Interviewer: This site mixes exposed aromatic and aliphatic side chains with polar loops and charged helical surfaces, so a binder has to cover the greasy parts without stranding polar groups away from water. The target is an archaeal hydrogenase formation chaperone of the HypC/HybG/HupF family, and the binder is a nanobody.

Target sequence: MCLAYPGKVVELKNKGAVALVDYGNQQREASNVLMHAKPGQWVLVQQKVIVQTLSKKEALESLDAWSEAAKEETKES

Starting nanobody: QVQLVESGGGLVQAGGSLRLSCVVSGSTFNPNEMGWYRQAPGKQRELVAAINSYGYTKYVDSVKGRFTISKDNAKKTVYLQMNSLKPEDTADYFCNLRDPLDGGYSVWGQGTQVTVSS

Modelled complex:
């Protein structure tokens, strides 16, 4: 996993210790004990832990970086 | 196992249109990003267009306003509508699928040739 893919918090569980994070195509749970993100916030998740919150602008910029990572991987084909 | 099959390439006159299709087969279709790349003889492969799981799109400058990427999740298919084709669009076009949530998994198709004559 070269880059974390931004998700958006849609729900909190377990008194806020767990967040349900939406990635547009799927939802996954992540621990919220480090960052205490709130519903509606964009986040980065590593090893099932929310490790950073992002502004919408930062999230969109991070999503653009995935296209550039794909270019780098094509060097091996 | 996931496989990508491109189709829709061919010979077309400048100013014409083609629609490329990339059908995803296998047990998994939940990519965070799919894209079209092209490689002309003697050149490096370049990104043409990408679409992510949120529906946001990205295009190389040379195709903006002429090409449109879209997807149909029910059919497990990504499309590239190519309008106002130019001879410089001549290349082998490849579909790519990436899913960083599942270990950074990436798959390429075998390509479909597009040739634009003047």
């Amino acid at each position: 996993m070269c880059l974390a893919y931004p998700g958006k918090v849609v729900e909190l569980k377990n008194k806020g210790a767990v967040a349900l994070v939406d990635y547009g195509n799927q939802q996954r749970e992540a621990s919220n004990v480090l960052m205490h993100a709130k519903p509606g916030q964009w986040v980065l998740v590593q090893q099932k832990v929310i490790v950073q919150t992002l502004s919408k602008k930062e999230a969109l910029e991070s999503l653009d970086a995935w296209s550039e990572a794909a270019k780098e991987e094509t060097k091996e084909s | 196992q996931v496989q990508l099959v491109e189709s829709g390439g061919g010979l077309v006159q400048a100013g014409g249109s083609l629609r490329l299709s990339c059908v995803v087969s296998g047990s998994t279709f939940n990519p965070n990003e799919m894209g079209w790349y092209r490689q002309a003889p003697g050149k490096q492969r370049e990104l043409v267009a990408a679409i992510n799981s949120y529906g946001y799109t990205k295009y190389v400058d040379s195709v903006k306003g002429r090409f449109t990427i879209s997807k149909d999740n029910a059919k497990k298919t990504v499309y590239l509508q190519m309008n106002s084709l130019k001879p410089e669009d001549t290349a082998d076009y490849f579909c790519n699928l990436r899913d960083p949530l599942d270990g950074g998994y990436s798959v390429w198709g075998q390509g479909t040739q597009v040739t634009v004559s003047s």

How do they meet?

Designer: All structures and binding changes here are computed, with no measurement to confirm them. Numbering runs sequentially along each chain, without an antibody scheme. The binder's three CDR loops gather around target Y5, the stretch from D22 to R28, and the helical surface bearing L60, L63 and W66. Its framework reaches toward target T74. Each variant is made from the template, meaning the best design so far, and compared with it.

Interviewer: What does Y56→P do in CDR2?

Designer: Predicted binding is reduced. The tyrosine lies against target L60 and L63, while the proline variant cannot be placed reliably. Proline removes the aromatic surface and constrains the backbone, and either could matter. The starting design remains the template.

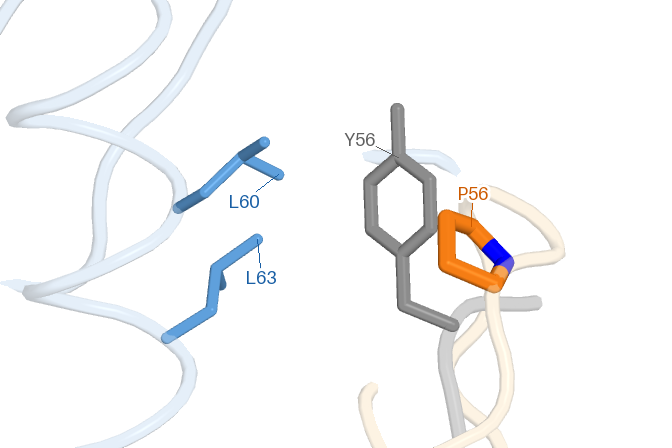
Y56→P beside target L60 and L63, with the old side chain gray, the new one orange and target residues blue. The close-ups each come from a single predicted structure, whose polar contacts are dashed; the text follows the consensus of the predictions, so the two can differ.

Interviewer: And P100→I in CDR3?

Designer: That leaves predicted binding essentially unchanged. Isoleucine rests on target Y5 and W66 as proline does, so it appears to be an adequate nonpolar partner for those rings. With no clear advantage, the template keeps proline.

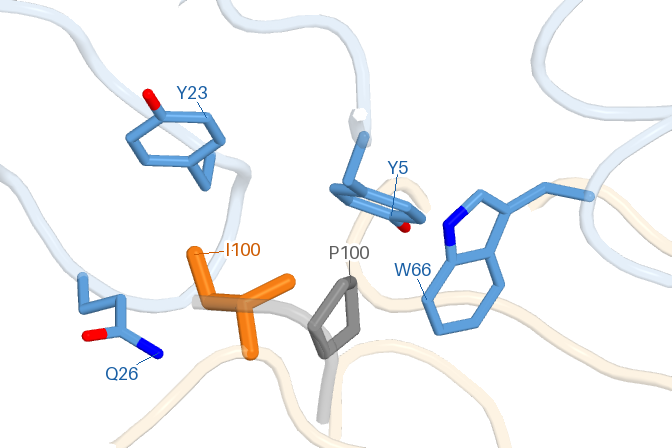
P100→I near target Y5 and W66, with the old binder laid onto the new pose.

Interviewer: What about S53→F in CDR2?

Designer: Predicted binding is sharply reduced. Serine hydrogen-bonds to target Y5 and the backbone of Y23, and nestles against G24 and N25. The variant has no dependable pose. A phenyl ring cannot replace the hydroxyl's bonding and is probably too bulky so close to the target's backbone.

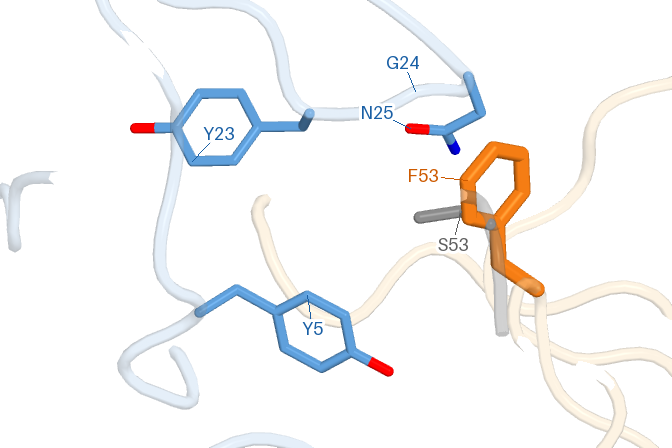
S53→F with target Y5, Y23, G24 and N25.

Interviewer: How does its neighbor respond to N52→K?

Designer: With greatly reduced predicted binding. Asparagine only grazes target Y5 and L63, and the lysine variant's placement is uncertain, so contacts explain little. The asparagine may help shape CDR2 in a way that a long, charged side chain cannot.

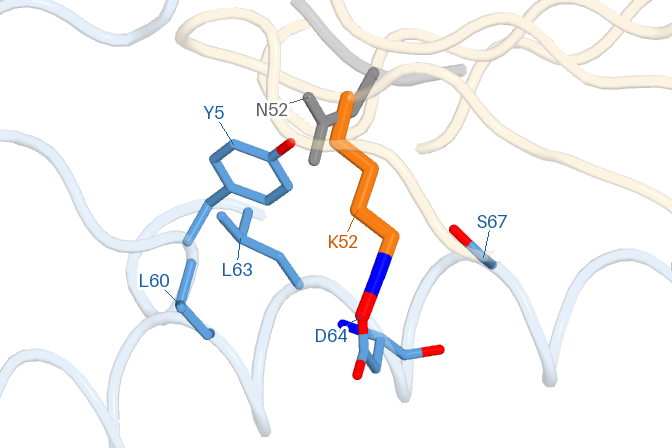
N52→K near target Y5, L63, D64 and S67.

Interviewer: What happens with Y54→F, also in CDR2?

Designer: Predicted binding is improved, and this variant becomes the template. Removing the hydroxyl gives up hydrogen bonds to the backbone of target P6 and D22. The ring stays against Y23, G24, W42 and L63, trading its packing on Y5 for D22. Nearby, target Y5 now hydrogen-bonds to binder E33 instead of S53. My inference is that the hydroxyl's bonds do not repay the cost of taking it out of water, so a plain ring suits this pocket better.

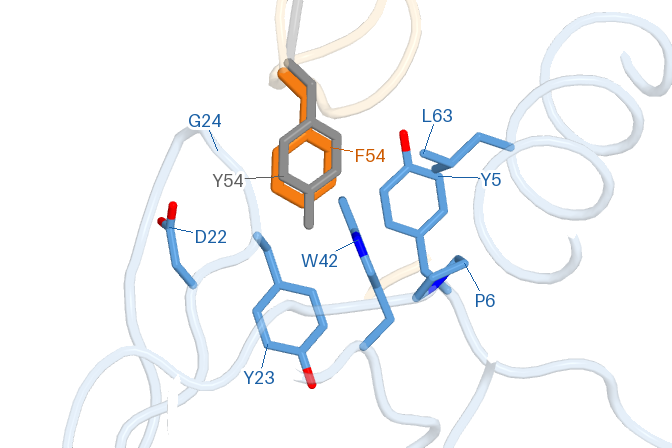
Y54→F among target P6, D22, Y23, G24, W42 and L63.

Interviewer: And S53→E on that template?

Designer: Predicted binding is heavily reduced. Serine still bonds to the backbone of target Y23 and touches G24 and N25, whereas glutamate yields no trustworthy arrangement. It probably brings too much length, along with a charge, into a tight space.

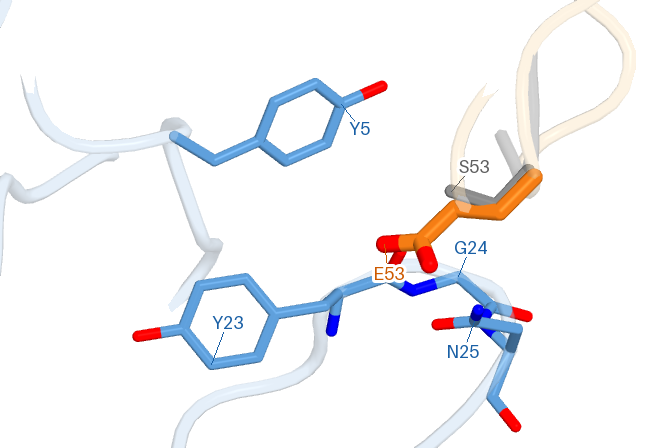
S53→E near target Y23, G24 and N25, with the variant laid onto the earlier design's pose.

Interviewer: In CDR1, what comes of E33→V?

Designer: It improves predicted binding, so V33 joins F54 in the template. Glutamate hydrogen-bonds to target Y5 and S67 and lies against Y5 and W66, while valine simply rests on S67. Elsewhere, binder Y37 shifts from target K71 to T74, and binder R98 from target A70 to A69. A compact nonpolar group plausibly avoids the penalty of partly burying a carboxylate beside aromatic rings.

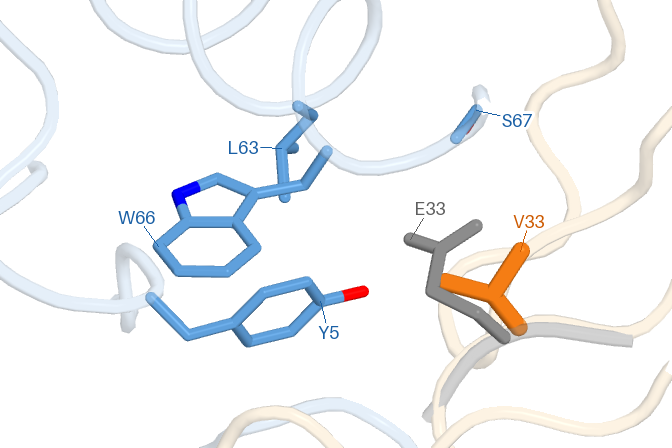
E33→V with target Y5, L63, W66 and S67.

Interviewer: What if that position then takes V33→N?

Designer: Predicted binding is reduced, and valine stays. Asparagine touches target Y5 and hydrogen-bonds to it, but gives up the S67 contact. Both polar residues bond to Y5 and both trail valine, which suggests that nonpolar fit is worth more here than that bond.

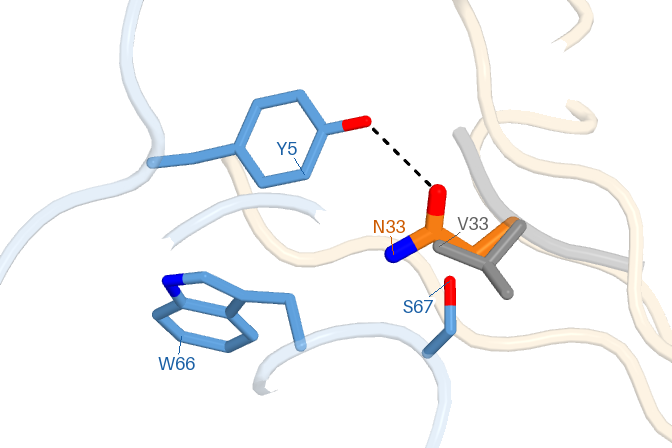
V33→N beside target Y5, W66 and S67.

Interviewer: How does S53→K fare?

Designer: Predicted binding is strongly reduced. No reliable pose replaces serine's close fit against target Y23, G24 and N25. Since a positive charge, a negative charge and an aromatic ring all do badly, the likely common cause is excess size, loss of the hydroxyl's bond, or both.

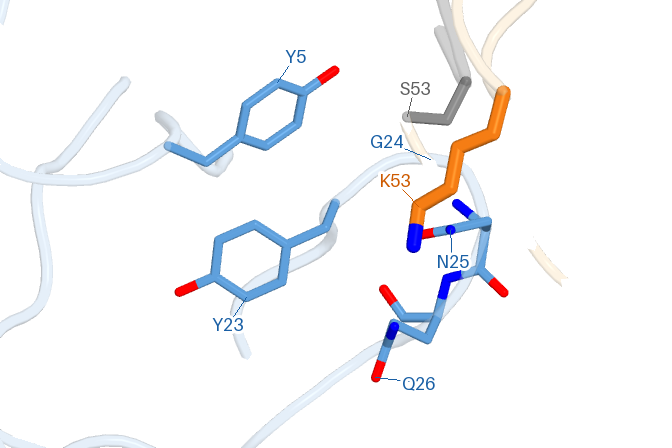
S53→K near target Y23, G24 and N25, with the variant superimposed on the earlier design's pose.

Interviewer: What about N30→S in CDR1?

Designer: Predicted binding is about the same. Asparagine packs and hydrogen-bonds with target N25, whereas serine only brushes N25, Q26 and R28. The backbone of binder F29 picks up a bond to target N25, which may compensate. The template retains N30.

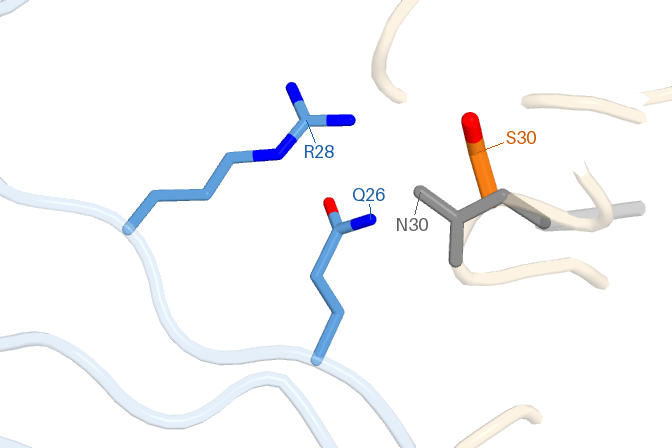
N30→S beside target Q26 and R28, with the old binder laid onto the new pose.

Interviewer: And L101→P in CDR3?

Designer: This substitution reduces predicted binding. Leucine reaches across target Y23, Q26 and R28, while proline touches Y5 instead. The binder also loses framework packing on target T74. With its side chain tied back to the backbone, proline seems unable to cover leucine's patch.

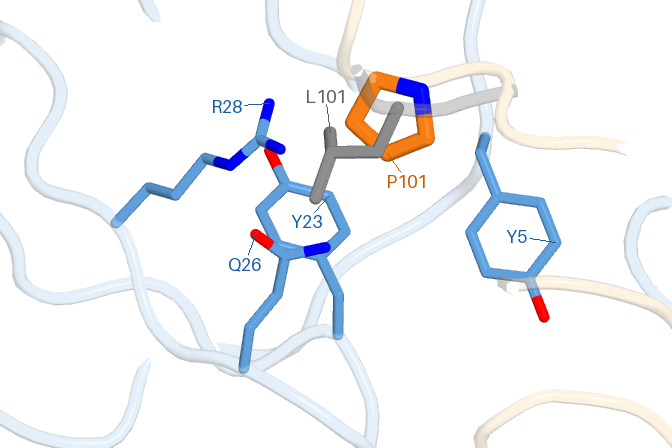
L101→P with target Y5, Y23, Q26 and R28.

Interviewer: What does N32→W do in CDR1?

Designer: Predicted binding holds roughly level. Tryptophan gives up hydrogen bonds to target Y5 and N25 but spreads over Y5, Y23, N25 and Q26, while binder L101 loses its contact with target Y23. The gains and losses may cancel, and the substitution is not carried forward.

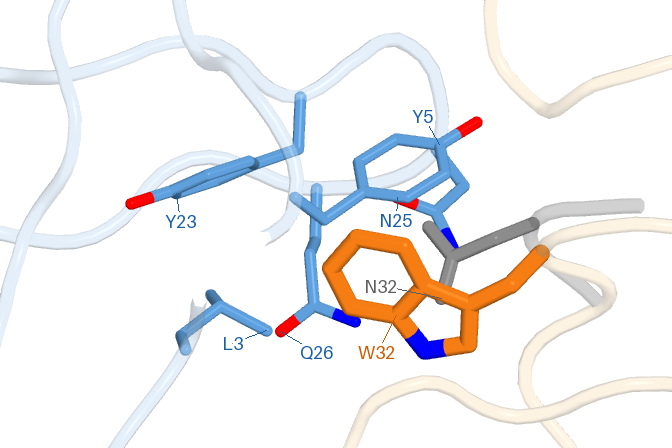
N32→W among target Y5, Y23, N25 and Q26.

Interviewer: And N32→H?

Designer: Predicted binding is again about unchanged, so asparagine stays. Histidine preserves the backbone bond to target Y5 and the bond to N25, and adds one to Q26. An extra hydrogen bond need not help, since both partners could otherwise bond to water.

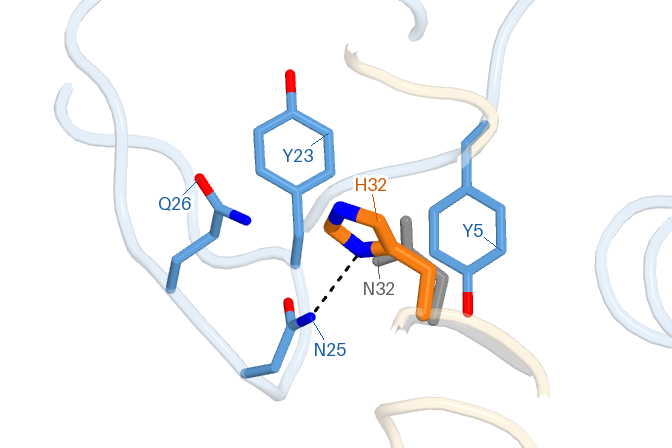
N32→H beside target Y5, Y23, N25 and Q26.

Interviewer: What follows from R98→Q in CDR3?

Designer: Reduced predicted binding. Glutamine keeps arginine's hydrogen bond to the backbone of target W66 but loses the packing on A69, and binder S106 no longer bonds to target E73. Arginine's reach, and perhaps its positive charge near target E68 and E73, may suit this acidic stretch better.

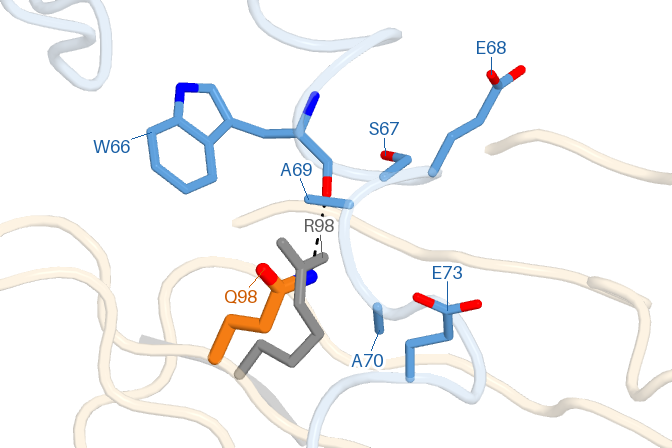
R98→Q near target W66, E68, A69 and E73.

Interviewer: How about P100→L?

Designer: Predicted binding is greatly reduced. Leucine still meets target Y5 and W66, so the local contacts do not explain it. Farther off, binder N30 switches its side-chain bond from target N25 to R28, and binder L101 leaves target Y23. Because isoleucine is tolerated, proline's ring cannot be essential; leucine's different branching may displace the neighboring loops.

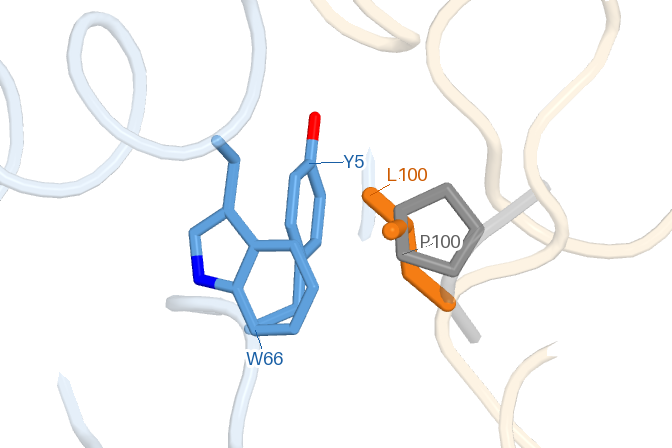
P100→L with target Y5 and W66.

Interviewer: What is the result of Y56→S?

Designer: Predicted binding is reduced. Serine makes no lasting contact with the target, where tyrosine covers L60 and L63. Together with the proline variant, this suggests that those helical leucines favor a broad side chain lying across them.

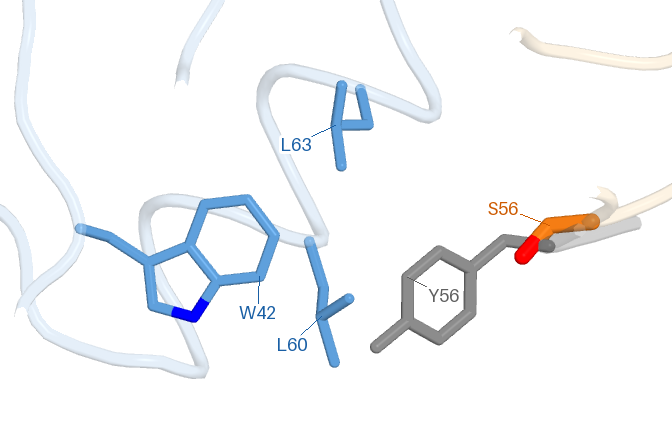
Y56→S near target W42, L60 and L63.

Interviewer: And N52→S?

Designer: It reduces predicted binding by a wide margin. Both residues only skim target Y5 and L63, and the mixed shifts elsewhere offer no clear explanation. With a longer and a shorter replacement both costly, I suspect asparagine supports the conformation of CDR2.

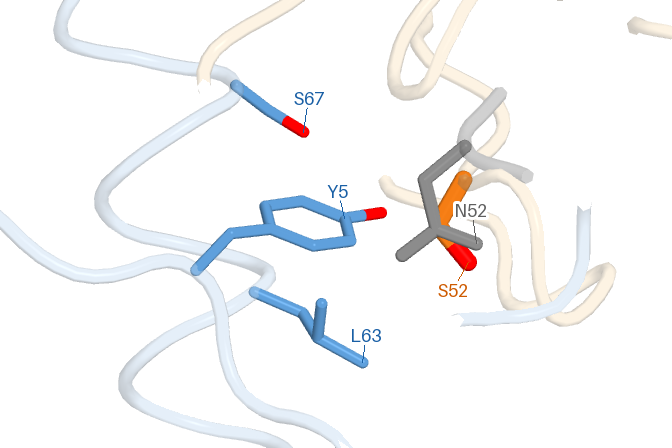
N52→S beside target Y5, L63 and S67.

Interviewer: What does F54→V do?

Designer: Predicted binding is severely reduced. Phenylalanine fits among target D22, Y23, G24, W42 and L63, and the valine variant cannot be positioned with confidence. Being nonpolar is apparently insufficient: the pocket seems to need the reach and flat face that phenylalanine and tyrosine share.

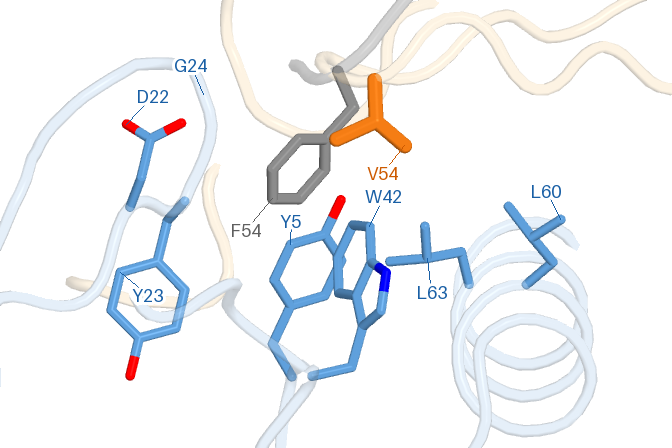
F54→V among target D22, Y23, G24, W42 and L63.

Interviewer: What about L101→G?

Designer: There is a large reduction in predicted binding. Leucine's packing on target Y23, Q26 and R28 gives way to a glancing contact with W66, and binder D102 loses its salt bridge to target R28. Glycine may both uncover the patch and loosen the loop, which could explain why it costs more than proline.

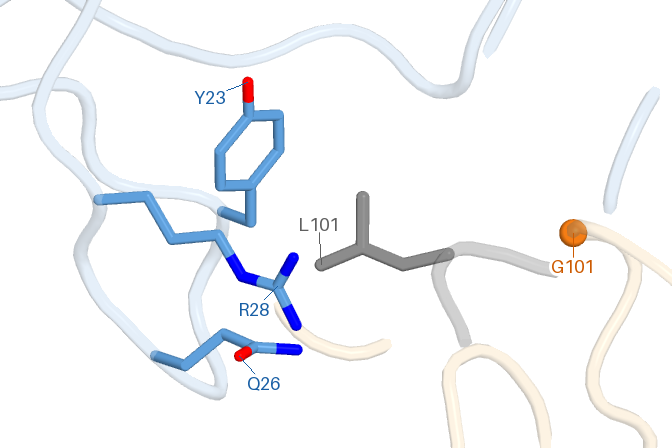
L101→G with target Y23, Q26 and R28.

Interviewer: Which design comes out best overall?

Designer: The one carrying Y54→F and E33→V. Its predicted binding is greatly improved over the start, and its interface is modelled with confidence.

Final nanobody: QVQLVESGGGLVQAGGSLRLSCVVSGSTFNPNVMGWYRQAPGKQRELVAAINSFGYTKYVDSVKGRFTISKDNAKKTVYLQMNSLKPEDTADYFCNLRDPLDGGYSVWGQGTQVTVSS

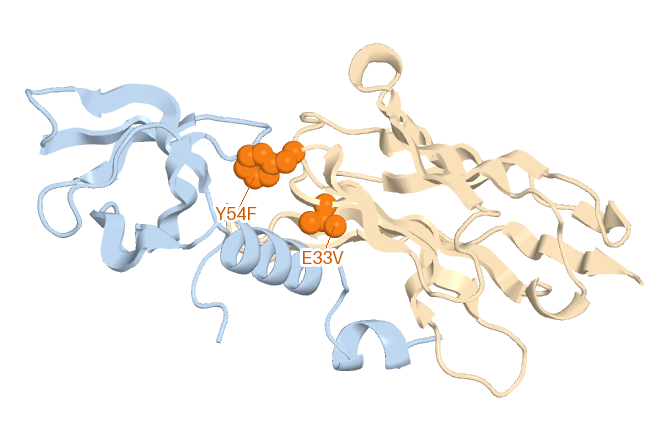
The whole final complex, with the target pale blue, the binder pale orange and the substituted side chains V33 and F54 as orange spheres.

Interviewer: So what does this target want from a binder?

Designer: The predictions favor nonpolar side chains of the right shape: binder F54 in the pocket by target W42 and L63, binder Y56 across target L60 and L63, and binder L101 over target Y23, Q26 and R28. Binder position 33 does best with valine, and position 100 accepts proline or isoleucine against target Y5 and W66.

Around these, they favor keeping the binder's small S53 against the target loop, N52 despite its sparse contacts, and the long, basic R98. Binder K58 and D102 form modelled salt bridges, though no variant tests them directly. Positions 30 and 32 are more forgiving.

The changes to avoid in the binder, by these predictions, are bulk or charge at 53, lysine or serine at 52, leucine at 100, and smaller side chains at 54, 56 or 101. At 33 and 54, a well-fitting nonpolar group is favored even over a polar one that makes hydrogen bonds.